# Minibinder mutations against a Bacteroidota arylesterase

Target arylesterase: MKNILFFGDSLTAGYGLLNVSLESLPALIQAKIMTDKLPYHVINAGVSGETSAGGLARIDLLLTKPVDVFVLELGANDILRGIPPQTTAANLQAIVNKVKARHPQAKLVLLGMELPQWIPGAFAGAFRAVFKQIAQANHMAFVPFLLEGVAGVAHLNLRDGLHPTAVGYQIIAGKVWPVIRPLLNEVDESWKS

Starting binder: DDDDSENERKFKAAVKAIFERRDENLDSDDDDTFRKFTDELRRAFRKYYPDGDDYPLAIFLIN

Predicted structure:
Amino acid sequence: MKNILFFGDSLTAGYGLLNVSLESLPALIQAKIMTDKLPYHVINAGVSGETSAGGLARIDLLLTKPVDVFVLELGANDILRGIPPQTTAANLQAIVNKVKARHPQAKLVLLGMELPQWIPGAFAGAFRAVFKQIAQANHMAFVPFLLEGVAGVAHLNLRDGLHPTAVGYQIIAGKVWPVIRPLLNEVDESWKS
Amino acid sequence: DDDDSENERKFKAAVKAIFERRDENLDSDDDDTFRKFTDELRRAFRKYYPDGDDYPLAIFLIN
């Protein structure tokens, strides 16, 4: 049995859902794994409100357990707090470095965020660049905008207009699964490396 | 609803101004700059979306 660690903020944790164990992004990915009869177990390590710095501070304990696929979803709270994007990039890189050092065979996935194009300026532009840069530098499987198709759609978000509903997460899982699924096909690929 | 459209327009204008002010201090790394930015976003969110939780992710609305 192999392990997928979802490490992130409220969007990983499933903030506001009635039944997190059935409706969250990690739970929906686990359901798809079970449908495909794959030997993977999904761990939800989301913490609502978490920044990249907060994530870096807590990752070591989580890495004491087996990690075969690591799914990183942090940074949205950084921009909301005005944290410089280079600080966010450094923290995300430090998290990835710790995963590589402890689990060098782990497959890496980054779930990225975007700011709407109507938000101008250098600060916003630098934030948009962080996720692509980290994914490229570390050869991570990459979802460029986790909330694409959900952000701004009233019936796909809770009353706060921010956190997805259960239906919203189904759309998100449909975007994430095609990126994760190929990483779970390890049989008969060893001869190609 | 026209009132919702007006609130969205006002919210976007407030957010744009907040980011423009952050750009004026782009290299600033002090805690007061971070706190001011966060407080301004929280106030804008509460003003135009008062039924929402105190969690200012609304700026991720699509274009």

All structures and binding effects here were computed, and none was measured experimentally.

## F37L/L61F

Binder Phe37 rested against target Leu80, Arg81 and Gly82, while binder Leu61 touched target Gly152. Predicted affinity after F37L/L61F stood far below that of the starting sequence, which remained the parent. No reliable pose emerged, so the contacts could not explain the drop.

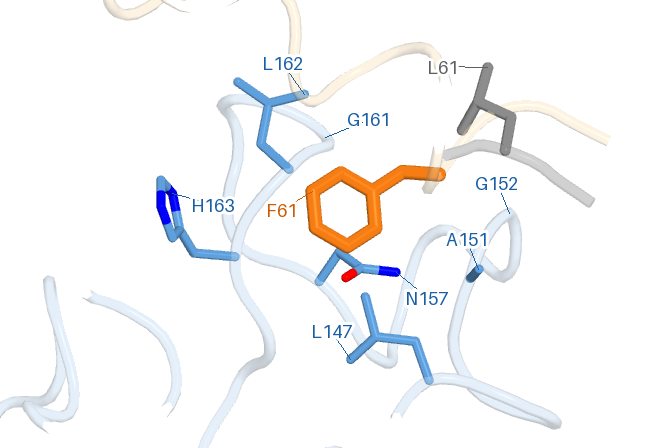
L61F near target Ala151, Gly152 and Leu162, with the old side chain gray, the new one orange and target residues blue. These views use one predicted model apiece and draw its polar contacts as dashes; the text follows the consensus of the predictions, so the two can differ.

## P56S

Let's talk about P56S, which replaced a helix 3 proline lying against target Leu80. It helped predicted binding and became the parent sequence. The binder shifted, and Ser56 hydrogen-bonded to target Asp160, something proline's side chain cannot do. Binder Phe60 left target Leu80 for Trp118, while binder Leu61 reached Leu80. Both the hydrogen bond and the repacking probably contributed.

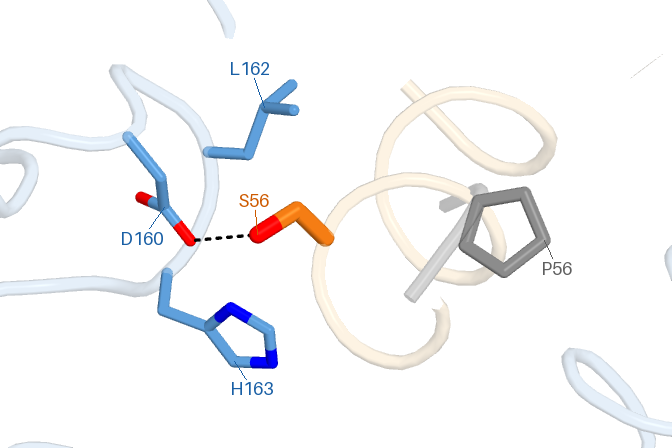
P56S beside target Asp160, Leu162 and His163, with the old binder overlaid on the new pose.

## K12R/F60Y

Binder Lys12 and Phe60 both touched target Trp118, with Phe60 also meeting Leu162. The K12R/F60Y variant showed improved predicted binding and was carried forward. The new residues kept the same partners, and binder Phe37 regained a contact with target Arg81. Arginine's flat, charged end can stack on tryptophan, which may have helped, but neither mutation was tested alone.

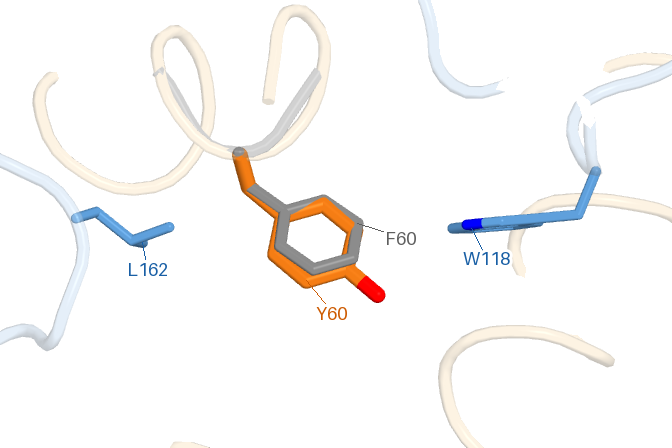
F60Y with target Trp118 and Leu162.

## D23Y/Y55M

Binder Asp23 hydrogen-bonded to the backbone of target Ala122 and Phe123, and binder Tyr55 lay against target Tyr15, Ser48 and Gly49. Modelled affinity after D23Y/Y55M fell far below the parent's. Tyr23 merely touched Ala122, and Met55 lost Gly49. The missing hydrogen bonds were a plausible cause, since a short carboxylate suits backbone NH groups better than a bulky ring does.

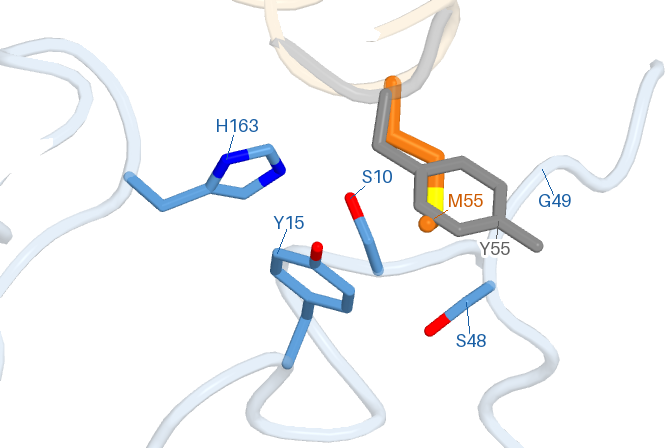
Y55M near target Tyr15, Ser48 and Gly49.

## R12Y/Y55F

This pair changed binder Arg12, on target Trp118, and binder Tyr55, on target Tyr15, Ser48 and Gly49. It hurt predicted binding and was dropped. Both replacements kept their partners, leaving no clear explanation. Losing arginine's charge or tyrosine's hydroxyl could have mattered.

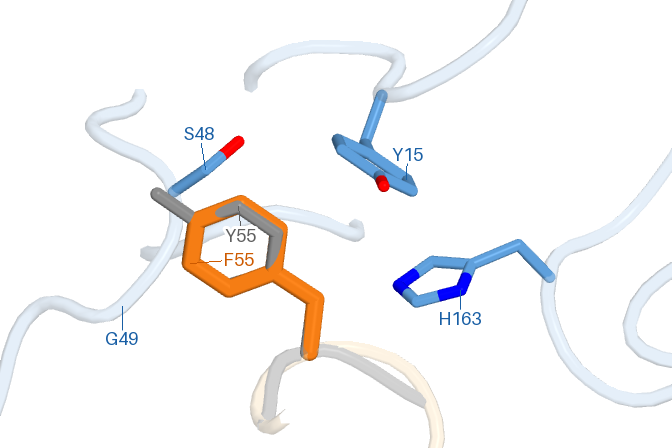
Y55F near target Tyr15, Ser48, Gly49 and His163.

## R42N

Binder Arg42, in helix 2, had no consistent target contact. The R42N variant showed sharply reduced predicted binding. Asn42 had none either, but binder Thr38 and Leu41 came off target Leu80, and binder Phe19 off target Leu115. The effect was probably indirect, perhaps because asparagine supports a helix less well than arginine.

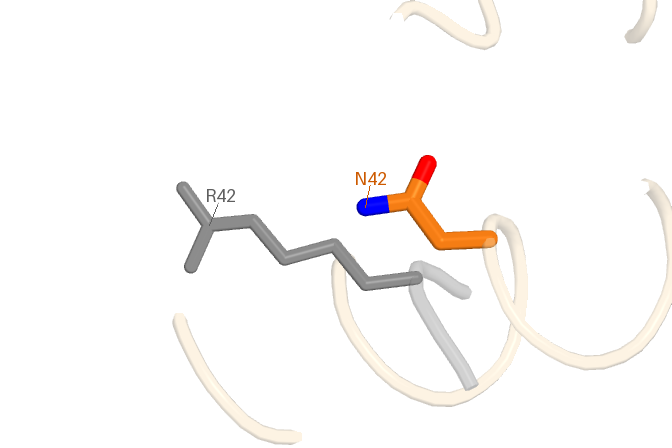
R42N, with no target residue near enough to draw.

## I59F/Y60F

Binder Ile59 nestled against target Leu11, Leu162 and His163, and binder Tyr60 against target Trp118 and Leu162. Computed affinity after I59F/Y60F stood well below the parent's. Phe59 traded Leu11 and His163 for Ala151 and Gly152, while Phe60 lost Trp118. A ring may have been too large for isoleucine's site, although the reversal at position 60 could have shared the blame.

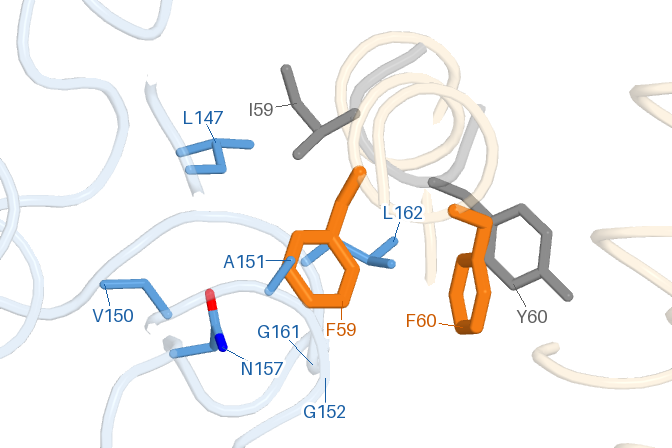
I59F/Y60F near target Ala151, Gly152 and Leu162.

## I59L/N63Q

Here binder Ile59, on target Leu11, Leu162 and His163, changed along with the terminal Asn63, on target Ala151. The pair weakened predicted binding. Leu59 kept the same neighbors and Gln63 added Leu162, while binder Phe19 lost target Ala124. Isoleucine's branching may have fitted better, but the contacts did not settle it.

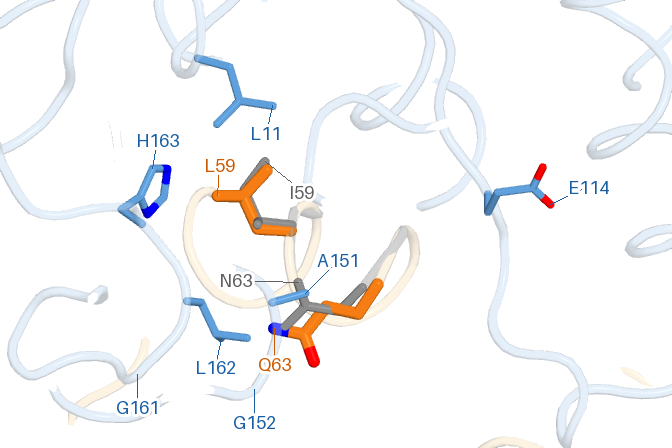
I59L/N63Q near target Leu11, Ala151, Leu162 and His163.

## V15A/D53Q

Binder Val15 touched target Trp118 and Ile119, and binder Asp53 hydrogen-bonded to target Tyr15. The V15A/D53Q variant showed greatly reduced predicted binding. The pose moved, Ala15 no longer reached Ile119, and Gln53 found no steady partner. Either the thinner hydrophobic packing or the lost hydrogen bond could have been responsible.

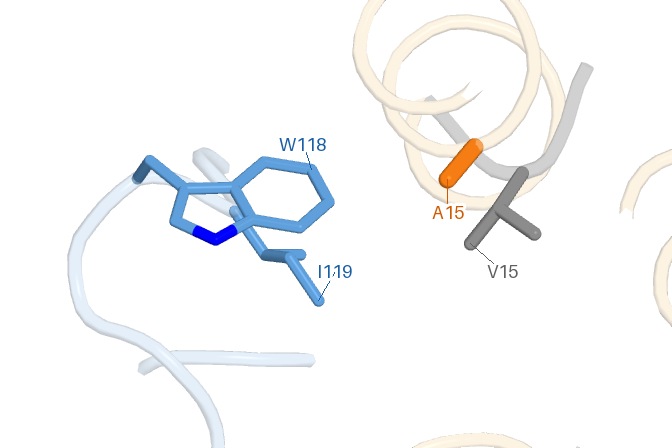
V15A beside target Trp118 and Ile119.

## F34M/F37Y

In helix 2, binder Phe34 covered target Gly82, Ile83 and Pro84, and binder Phe37 met target Leu80, Arg81 and Gly82. Predicted affinity after F34M/F37Y rose above the parent's, making this the new parent sequence.

Tyr37 hydrogen-bonded to the backbone of target Ile79 and reached Phe123, while Met34 stayed on Gly82 and Ile83. Binder Thr38 gained a hydrogen bond to target Arg81's backbone, and binder Asp29 met target Pro84. Tyrosine likely suited this spot by combining a ring with a hydroxyl, though methionine's share was not separated out.

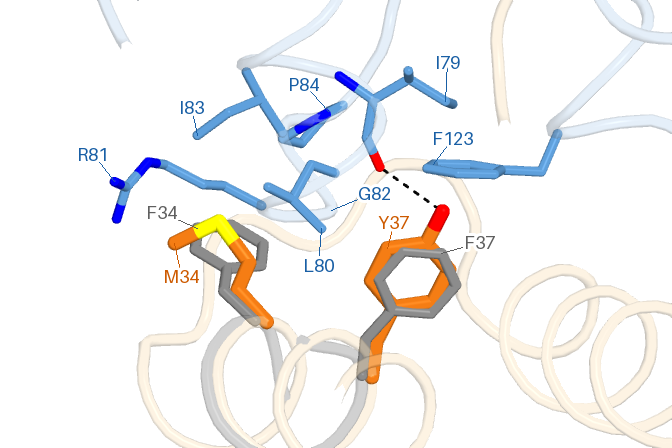
F34M/F37Y along target Ile79 through Pro84, with Phe123 nearby.

## D23N/L61T

Binder Asp23 still held the backbone of target Ala122 and Phe123, and binder Leu61 now lay on target Ile79 and Leu80. This pair badly hurt predicted binding. The binder shifted and Thr61 moved to target Leu162, although Asn23 kept the backbone hydrogen bonds. Small, polar threonine probably covered the hydrophobic patch poorly, but losing aspartate's charge may also have counted.

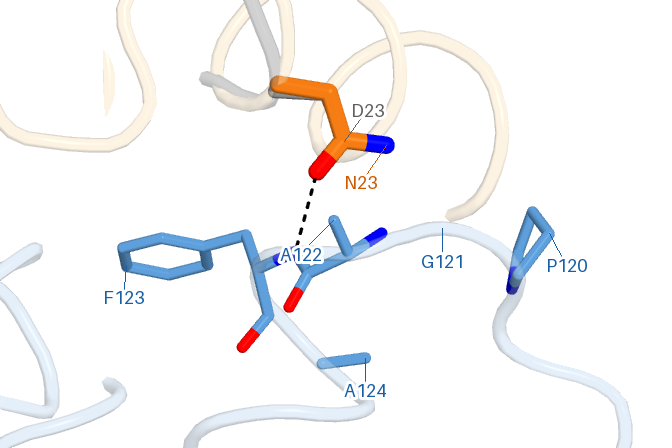
D23N beside target Gly121, Ala122 and Phe123.

## V15E/A58M

Binder Val15 sat on target Trp118 and Ile119, and binder Ala58 against target Ala76, Asn77 and Leu80. The V15E/A58M variant showed much weaker predicted binding. Its placement was too uncertain to read contacts from. A charge on a hydrophobic patch and a long side chain in alanine's space were both plausible problems.

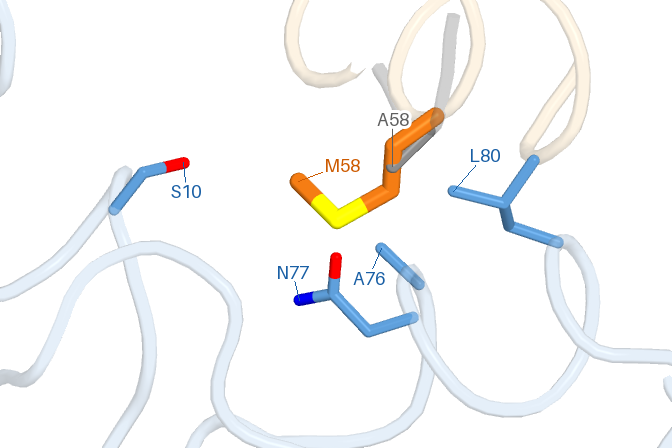
A58M near target Ala76, Asn77 and Leu80, with the variant overlaid on the earlier pose.

## Y55I

Binder Tyr55 lay against target Tyr15, Ser48 and Gly49. Predicted affinity after Y55I stood about level with the parent's, and tyrosine was kept. Ile55 held on to Tyr15 and exchanged the others for His163. A ring thus seemed dispensable, suggesting that the earlier losses with Y55M and Y55F may have come from their companion mutations.

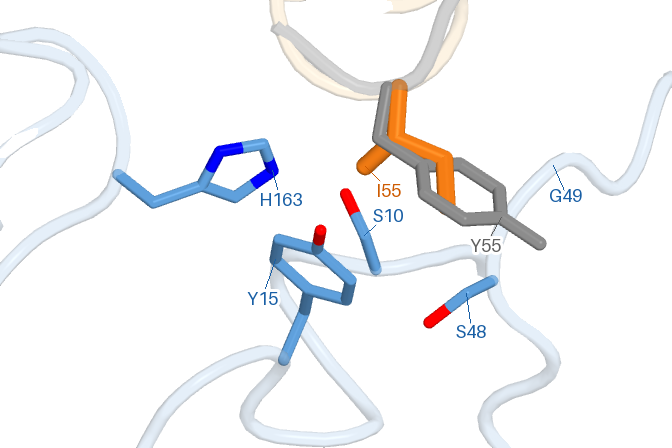
Y55I near target Tyr15, Ser48, Gly49 and His163.

## A58V

A58V altered only the binder alanine facing target Ala76, Asn77 and Leu80. It hurt predicted binding. Val58 kept those neighbors, but binder Leu61 lost target Leu80 and binder Thr38 lost its packing on target Arg81. The extra bulk probably nudged the helices away, consistent with the result for V15E/A58M.

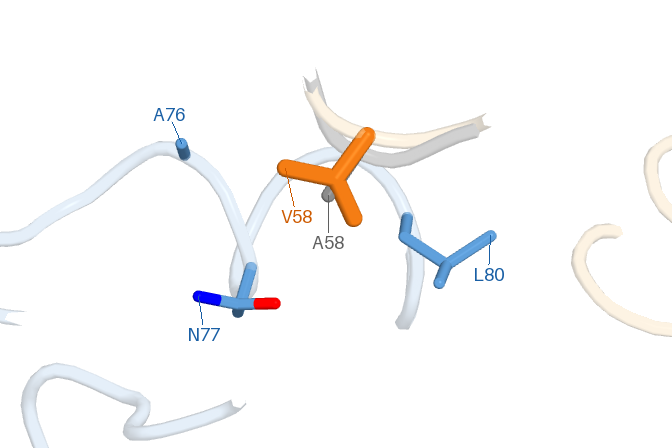
A58V against target Ala76, Asn77 and Leu80.

## M34D

Binder Met34 covered target Gly82 and Ile83. The M34D variant showed greatly reduced predicted binding. Asp34 only grazed that loop, binder Tyr37 lost target Phe123, and binder Thr38 stopped packing on target Arg81. A short, charged side chain apparently could not supply the nonpolar cover that phenylalanine or methionine had.

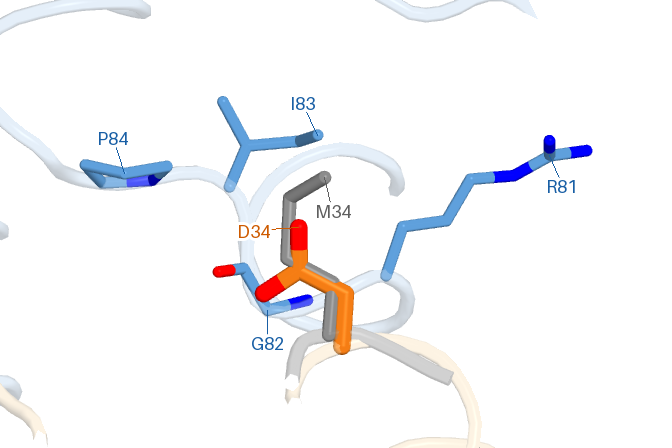
M34D near target Arg81, Gly82, Ile83 and Pro84.

## What the target wants from a binder

The best design combined P56S, K12R/F60Y and F34M/F37Y. It was predicted to bind far better than the start, with a confidently modelled interface.

Final binder: DDDDSENERKFRAAVKAIFERRDENLDSDDDDTMRKYTDELRRAFRKYYPDGDDYSLAIYLIN

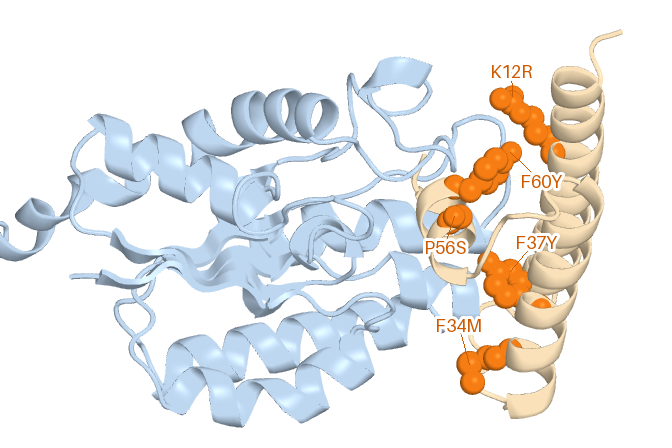
The final complex, with the target pale blue, the binder pale orange and side chains changed from the start as orange spheres.

In binder helix 1, the predictions favored Arg12 and hydrophobic Val15 on target Trp118, Phe19 against target Ile119 and Phe123, and Asp23 bonding to the neighboring target backbone. In helix 2, they favored a sizeable nonpolar residue at 34 and Tyr37 bonding to target Ile79's backbone. Arg42 was worth keeping despite its lack of packing contacts.

In binder helix 3, they favored Ser56 for target Asp160, a small residue at 58, and Ile59, Tyr60 and Leu61 for hydrophobic packing, with Asp53 in the preceding loop bonding to target Tyr15. Position 55 accepted tyrosine or isoleucine. Many of these preferences came from paired mutations and remain tentative. The clearest things to avoid, each predicted from a single change, were aspartate at 34, asparagine at 42 and added bulk at 58.